Editing a minibinder against a YbjN domain-containing protein

The target is a YbjN domain-containing protein from Nocardioides caeni.

Target sequence: MSATAEPADVVREWLRANDLEFEETGEGGFSFSLPGESKLQTPVRLDLGPHALGVHAFVCRRPDEQFERVYRWLLERNMRMYGVAFGLDHHGDIYLDARLPLSSVTTDDLDRLMGSVLTYADSSFNTILELGFESSIRKEWAWRIEWGESTANLEAFRGWLEAGPAED

Starting binder sequence: QQLFFFFFFFFFLPPRGFAKFLLRKYEEFKENDNFKELKKFFSSLGIDVDDDNFDELLEEVKEKEKRYEEWLKEKEQ

Predicted complex (target, then binder):
Amino acid sequence: MSATAEPADVVREWLRANDLEFEETGEGGFSFSLPGESKLQTPVRLDLGPHALGVHAFVCRRPDEQFERVYRWLLERNMRMYGVAFGLDHHGDIYLDARLPLSSVTTDDLDRLMGSVLTYADSSFNTILELGFESSIRKEWAWRIEWGESTANLEAFRGWLEAGPAED
Amino acid sequence: QQLFFFFFFFFFLPPRGFAKFLLRKYEEFKENDNFKELKKFFSSLGIDVDDDNFDELLEEVKEKEKRYEEWLKEKEQ
Repeated sequence: MSATAEPADVVREWLRANDLEFEETGEGGFSFSLPGESKLQTPVRLDLGPHALGVHAFVCRRPDEQFERVYRWLLERNMRMYGVAFGLDHHGDIYLDARLPLSSVTTDDLDRLMGSVLTYADSSFNTILELGFESSIRKEWAWRIEWGESTANLEAFRGWLEAGPAED
Repeated sequence: QQLFFFFFFFFFLPPRGFAKFLLRKYEEFKENDNFKELKKFFSSLGIDVDDDNFDELLEEVKEKEKRYEEWLKEKEQ
């Protein structure tokens, strides 16, 4: 005897068990956010397809610069990640992507997968910004200082910003 | 209060290119008639969006980018 839950019902159960607000879109689409410490919100979309549940977590918009350094870092990190990978969409925005076979759509497997997505997004965010937006962040810091604007949103980078670039 | 959250989020992304990113994402969701998904995505970024307020929000972002670009040009003289 087997008991099977519909994949959509498993997703709803997991979301509710974790007290996550979500929106359902179309047939089999789910949108919500995972709260983190360095990356405060990670938007996630789940898409139920005929063979798998697709997972798409937004990490960062297309980098402004140092694309080779950013992409090398992402590819190297992919080699040490479980069940999830960094990727680019057709605009160059950076996502964490995964596919979970429908037979693996259980609350336990969702919990492990979403925990990995959150951990990888949150632990990688500042490094991606440092590599992909270095000159933009430095220019914005200088602009905020000169104009008396708040620098609160750049506090994570203060040590790096105050040390200056390595060249003279 | 509403302006505080809106401008606080913009300070996490450099103003250069943010208006273009914002418009691009808005158009993607609107093209697919996915307004609920659009609202959820932007809400996750700290932005409350509806059809009546997006143009105003976009103009505010563009004006900030314009002032930033002018500052950059003055620094390069």

All structures here are predicted, and the effect of each edit is inferred from a model rather than measured.

The first mutant carries Pro15Leu, in a binder loop, and its modelled interaction gets much stronger. Pro15 rests against target Glu140. Leu15 forms a backbone hydrogen bond with that residue and also reaches target Trp143. Leucine has the backbone NH that proline lacks and a longer nonpolar side chain, and both plausibly help. Elsewhere, binder Leu13 gains a backbone hydrogen bond to target Asn153, while binder Lys25, Lys40 and Ser44 lose polar contacts. This mutant becomes the parent sequence.

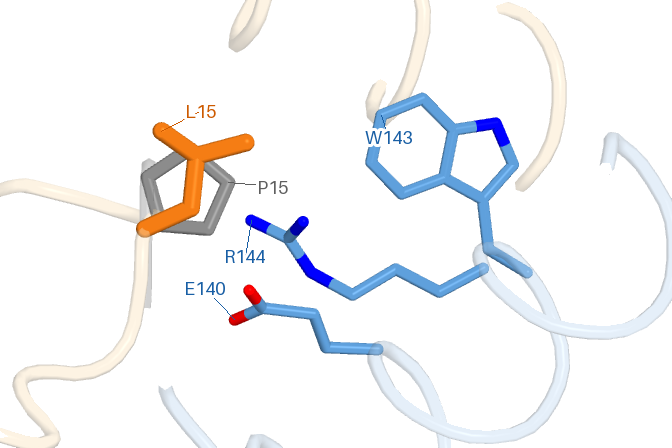
Pro15Leu near target Glu140, Trp143 and Arg144, with the old side chain in gray, the new one in orange and target residues in blue. These views use one predicted model apiece and draw its polar contacts as dashes; the text follows the consensus of the predictions, so the two can differ.

Combining Phe9Leu, Phe11Arg and Ser44Arg gives a far poorer predicted binder. In the parent sequence, Phe9 in helix 1 has no lasting contact, Phe11 in the loop touches target Leu40, and Ser44 in helix 3 sits against target Pro43. Long, charged arginines may suit neither nonpolar neighbor, but the model cannot place the mutant reliably, so the cause is uncertain. The edits are dropped.

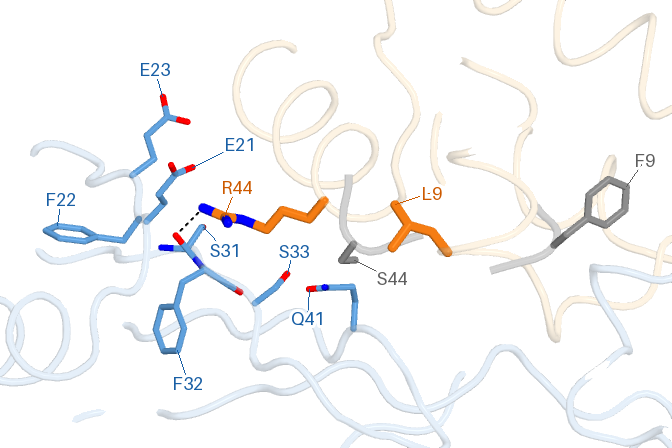
Ser44Arg and Phe9Leu, shown with target residues including Ser31, Phe32, Ser33 and Gln41.

With Phe8Ala, Lys36Gln and Lys75Arg, the design ranks about level with the parent sequence. Binder position 8 has no steady partner before or after. Gln36 in helix 3 leans on target Glu23 as the lysine does, and Arg75 in helix 4 preserves the positive charge and the salt bridge to target Glu146. The retained contacts fit the outcome, and the parent sequence stays.

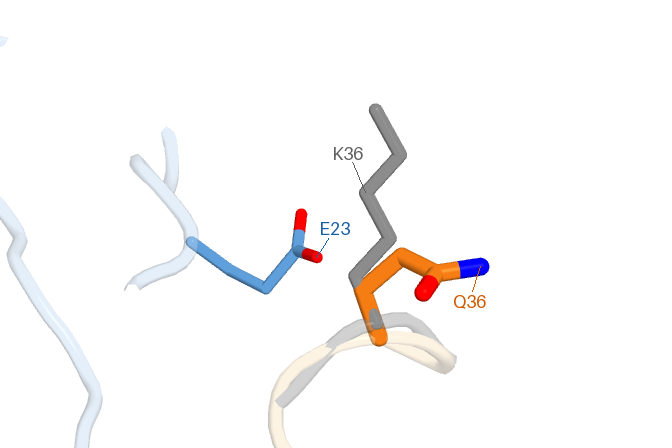
Lys36Gln beside target Glu23.

Arg24Tyr, Phe41Gln and Leu72Glu together make the design much less likely to bind, by the model. Binder Arg24, in helix 2, lies against target His91 and forms a salt bridge with target Asp93, which tyrosine cannot do. Binder Phe41 in helix 3 covers target Pro43 and Phe58, and binder Leu72 in helix 4 touches target Lys139. Both give way to polar side chains. Any of these losses could matter, and no trustworthy pose emerges to tell them apart. None of the edits is kept.

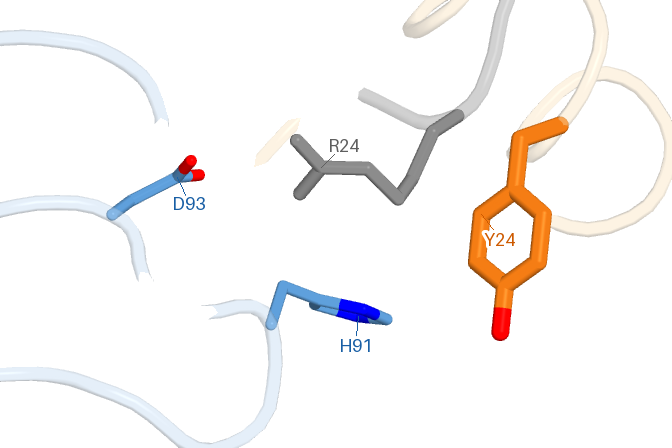
Arg24Tyr, laid onto the parent sequence's pose, with target His91 and Asp93.

A mutant with Phe11Tyr, Arg24Met and Ser44Ala ranks far lower. Tyrosine retains the ring that meets target Leu40, alanine removes a hydroxyl beside target Pro43, and methionine removes the charge that pairs with target Asp93. Losing that salt bridge is a reasonable suspect, since the previous mutant also lacks Arg24. However, both have other edits and neither has a dependable pose. The parent sequence is unchanged.

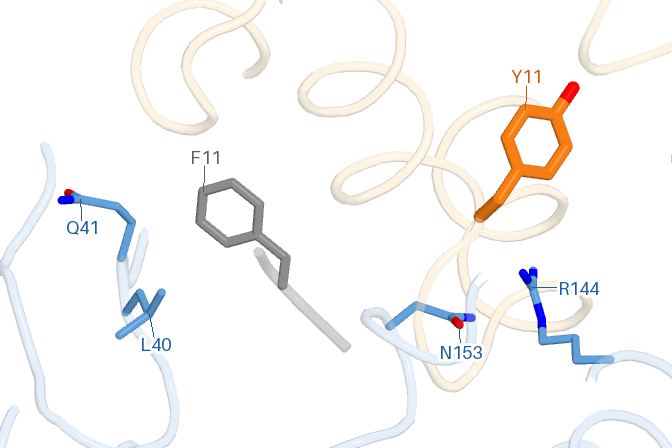
Phe11Tyr, laid onto the parent sequence's pose, with target Leu40, Gln41, Arg144 and Asn153.

Phe11Tyr alone leaves the modelled interaction about as strong as before. The binder's Tyr11 still touches target Leu40 and extends to target Gln41 and Phe125. Binder Glu76 gains a salt bridge with target Lys139, while binder Leu13 loses its hydrogen bond to target Asn153. Because tyrosine is tolerated here, the previous drop probably involves Arg24Met, Ser44Ala or both. The edit is not carried forward.

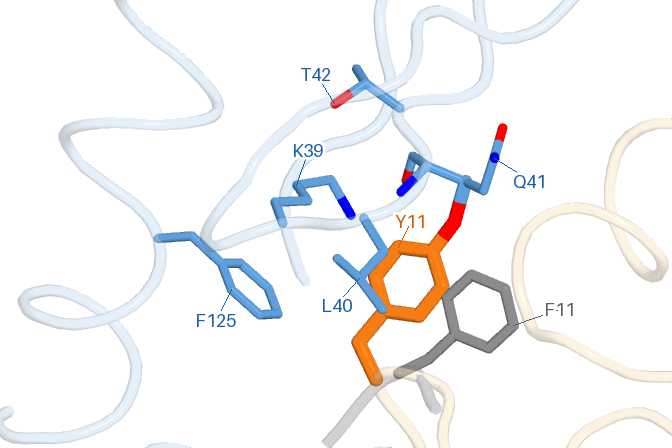
Phe11Tyr with target Leu40, Gln41 and Phe125.

Pro14Leu, in the binder loop, yields neither a better nor a poorer predicted binder. Pro14 touches target Phe133 and Ile137 and makes a backbone hydrogen bond to target Arg61. Leu14 gives up that bond but spreads along the target helix to Ser136 and Glu140. Binder Phe12 also reaches target Leu129, while binder Arg67 loses a salt bridge with target Glu149. Gains and losses may simply cancel, and the parent sequence keeps its proline.

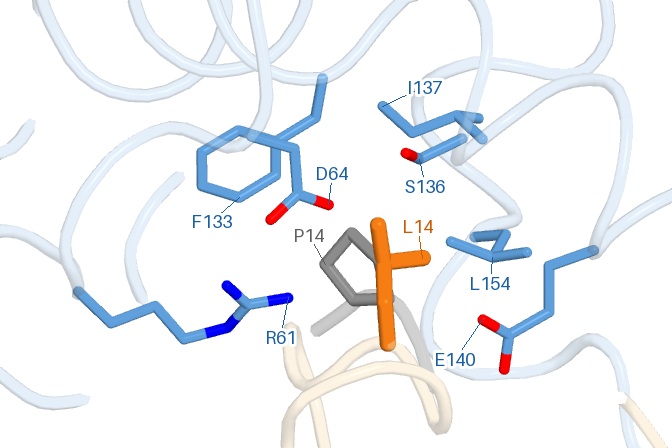
Pro14Leu with target Arg61, Phe133, Ser136, Ile137 and Glu140.

After Phe9Tyr, the design is about as likely to bind, by the model. Neither ring finds a consistent partner from this position in binder helix 1, so the added hydroxyl presumably has little to act on. The edit is set aside.

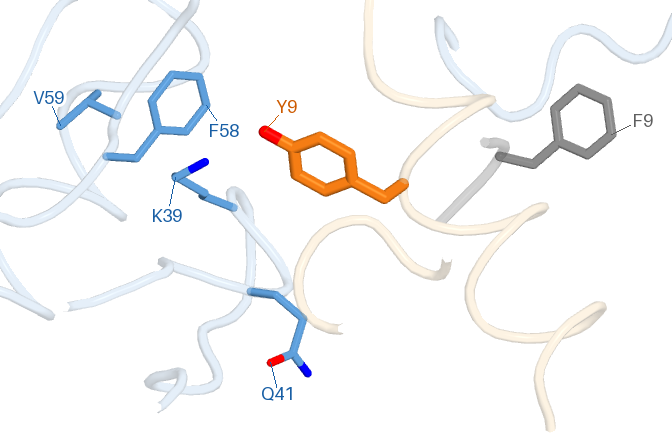
Phe9Tyr, with the old binder laid onto the new pose, shown with target Lys39, Gln41, Phe58 and Val59.

The modelled interaction gets much weaker with Phe12Asn, Phe21Tyr and Lys40Tyr. In the parent sequence, loop residue Phe12 touches target Ala156, and Phe21 in helix 2 rests on target Phe58 and Arg61. Binder Lys40, in helix 3, lies over target Ser31 and Phe32 and pairs with target Glu21. The edits remove a nonpolar ring, add a hydroxyl at a close contact and swap a charge for a bulky ring. With the mutant's placement uncertain, no single edit can be blamed, and all are discarded.

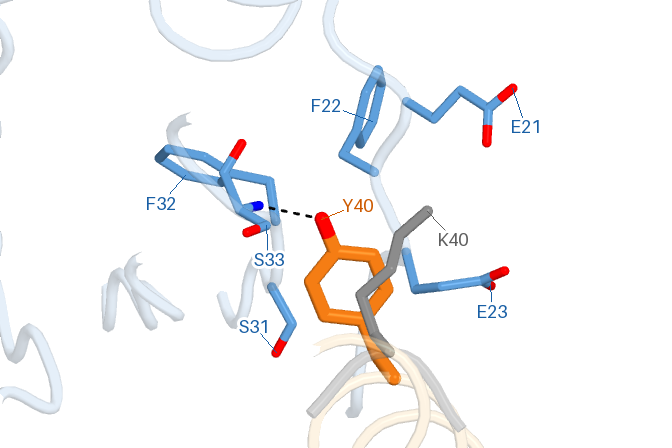
Lys40Tyr with target Glu21, Glu23, Ser31 and Phe32.

Phe8Pro makes no real difference to the ranking. Binder Phe8 has no stable contact, whereas Pro8 meets target Ala152, and binder Leu13 loses its backbone hydrogen bond to target Asn153. Proline usually disrupts helices, so its tolerance suggests that the interface depends little on this part of helix 1. The parent sequence stands.

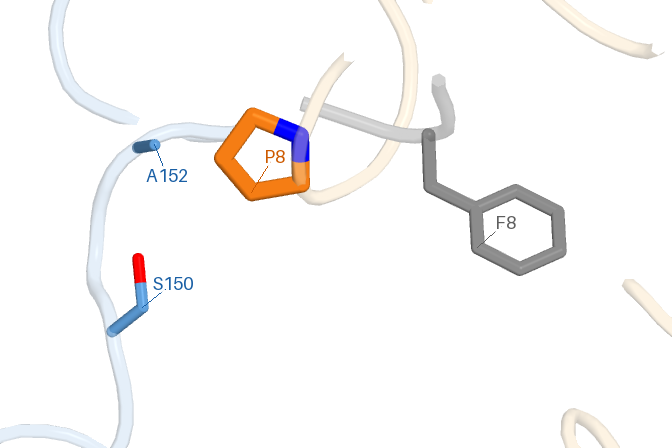
Phe8Pro, with the old binder laid onto the new pose, near target Ser150 and Ala152.

The Phe10Met mutant also ranks about the same. Phe10, in binder helix 1, has no regular contact, and the flexible methionine only grazes target Asn153. This position seems peripheral too, and the edit is not adopted.

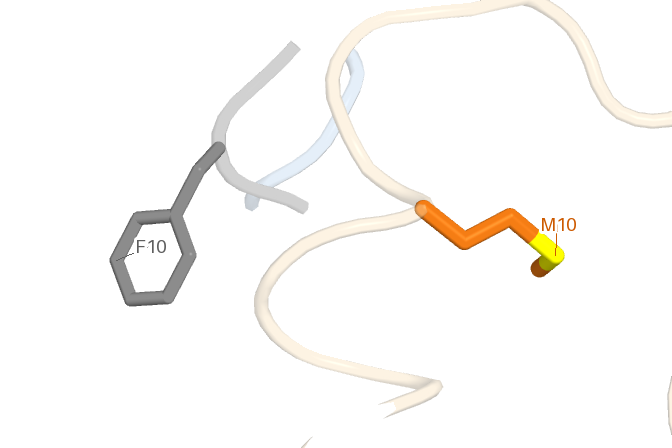
Phe10Met, with the old binder laid onto the new pose and no target residue close enough to draw.

Leu13Tyr, Pro14Leu and Lys40Ile together produce a far better predicted binder. In the binder loop, Tyr13 keeps the backbone hydrogen bond to target Asn153, settles against that residue and adds a hydrogen bond to target Arg144. Leu14 again lies along target Phe133, Ser136, Ile137 and Glu140. Binder Ile40 loses the salt bridge to target Glu21 but offers a compact nonpolar surface to target Glu23, Ser31 and Phe32. The unedited binder Phe12 now nestles among target Phe125, Leu129, Ile137, Leu154 and Phe157, and this hydrophobic burial may outweigh the salt bridges lost at binder positions 25, 40 and 67.

Pro14Leu is neutral alone, so the gain presumably needs at least one of the other edits, though neither is tested separately. All three are carried into the new parent sequence.

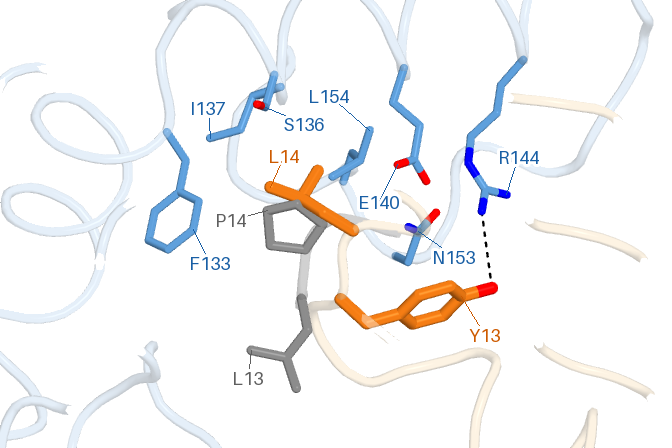
Pro14Leu and Leu13Tyr with target Phe133, Ser136, Ile137, Glu140, Arg144 and Asn153.

Adding Phe12Trp, Lys36Tyr and Tyr68Val sends the ranking far lower. Binder Trp12 touches target Leu40 and Phe125 but misses most of the pocket that phenylalanine fills, perhaps because it is too large, and binder Tyr13 loses its hold on target Asn153. In binder helix 4, Val68 touches target Trp143 and Trp147 but lacks the tyrosine's contact with target Lys139 and its hydrogen bond to the backbone of target Glu140. Binder Tyr36 still meets target Glu23, so positions 12 and 68 are the likelier causes. The edits are rejected.

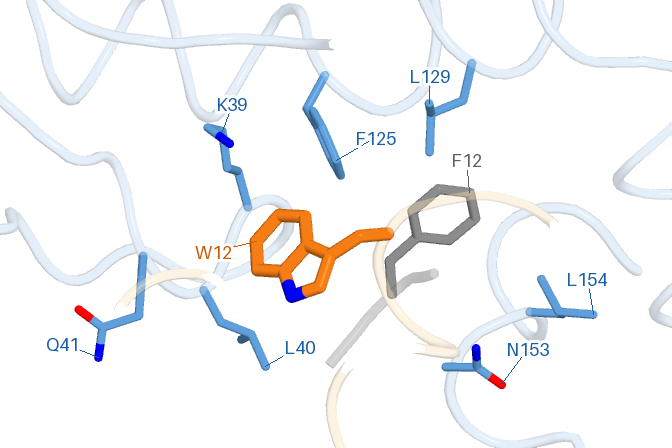
Phe12Trp with target Leu40, Phe125, Leu129, Asn153 and Leu154.

With Phe11Val, Phe41Gly and Arg67Tyr, the mutant is less likely to bind, by the model. Binder Val11 loses target Leu40 and only brushes target Gln41. Binder Gly41 has no side chain to cover target Pro43 and Phe58, and glycine may also loosen helix 3, where binder Lys36 and Glu37 lose contacts. Binder position 67 just skims target Trp143 either way. The missing rings are the probable cost, which the salt bridges gained by binder Lys25 apparently do not repay. The parent sequence is retained.

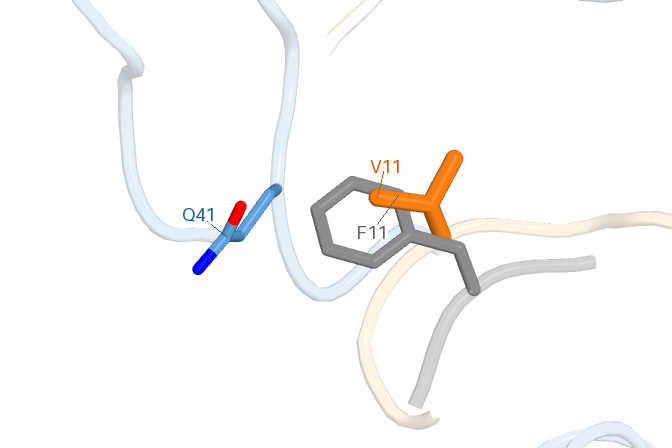
Phe11Val, with the old binder laid onto the new pose, beside target Gln41.

Phe12Ile on its own makes the modelled interaction weaker. Binder Ile12 leaves the hydrophobic pocket and makes only glancing contact with target Glu140 and Arg144. The pose shifts, and binder Phe11, Tyr13 and Leu14 lose contacts with target Leu40, Asn153 and Ile137, respectively. Isoleucine is nonpolar too, so the pocket seems to depend on the reach and flat shape of the phenyl ring. Phe12 stays.

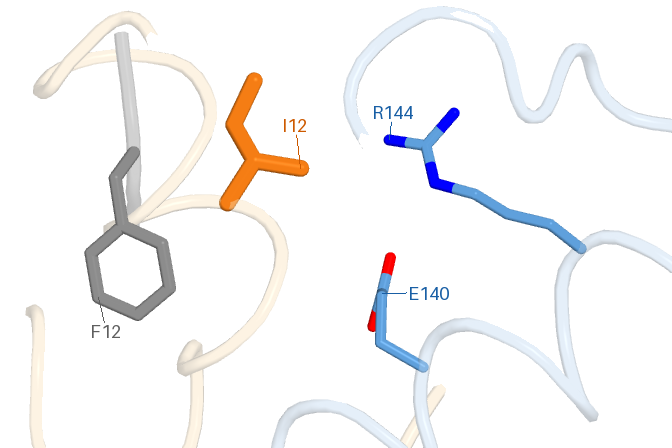
Phe12Ile, with the old binder laid onto the new pose, near target Glu140 and Arg144.

The best design overall carries Leu13Tyr, Pro14Leu, Pro15Leu and Lys40Ile. It ranks far higher than the starting binder, and the model is confident in its interface.

Final binder sequence: QQLFFFFFFFFFYLLRGFAKFLLRKYEEFKENDNFKELKIFFSSLGIDVDDDNFDELLEEVKEKEKRYEEWLKEKEQ

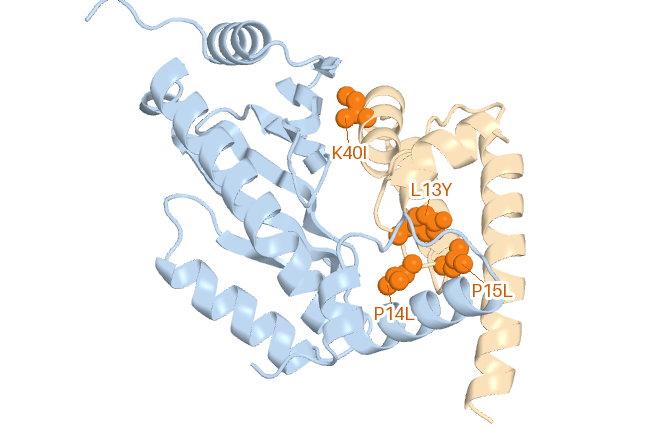
The final complex, with the target in pale blue, the binder in pale orange and side chains that differ from the start as orange spheres.

Against this target, the predictions favor a binder loop that combines nonpolar side chains with backbone hydrogen bonds. They favor phenylalanine at binder position 12, in the pocket around target Leu129 and Phe157, and leucine over proline at 15, beside target Glu140 and Trp143. Tyr13, bonded to target Arg144 and Asn153, is favored as part of a set with Leu14 and Ile40. Position 11 accepts phenylalanine or tyrosine against target Leu40.

Beyond the loop, where the evidence comes from contacts and combined edits, the predictions favor keeping binder Phe21 and Phe41 on target Phe58, a positive charge at 24 for target Asp93, and serine at 44 beside target Pro43. Binder Tyr68 and Trp71 supply aromatic surface around target Trp143, and either lysine or arginine at 75 pairs with target Glu146. Binder positions 8 to 10 offer little gain with the residues tried. The changes to avoid, by the model, are replacing Phe12, even with another hydrophobic residue, and combinations that remove the Arg24 charge or the rings at 11, 41 and 68.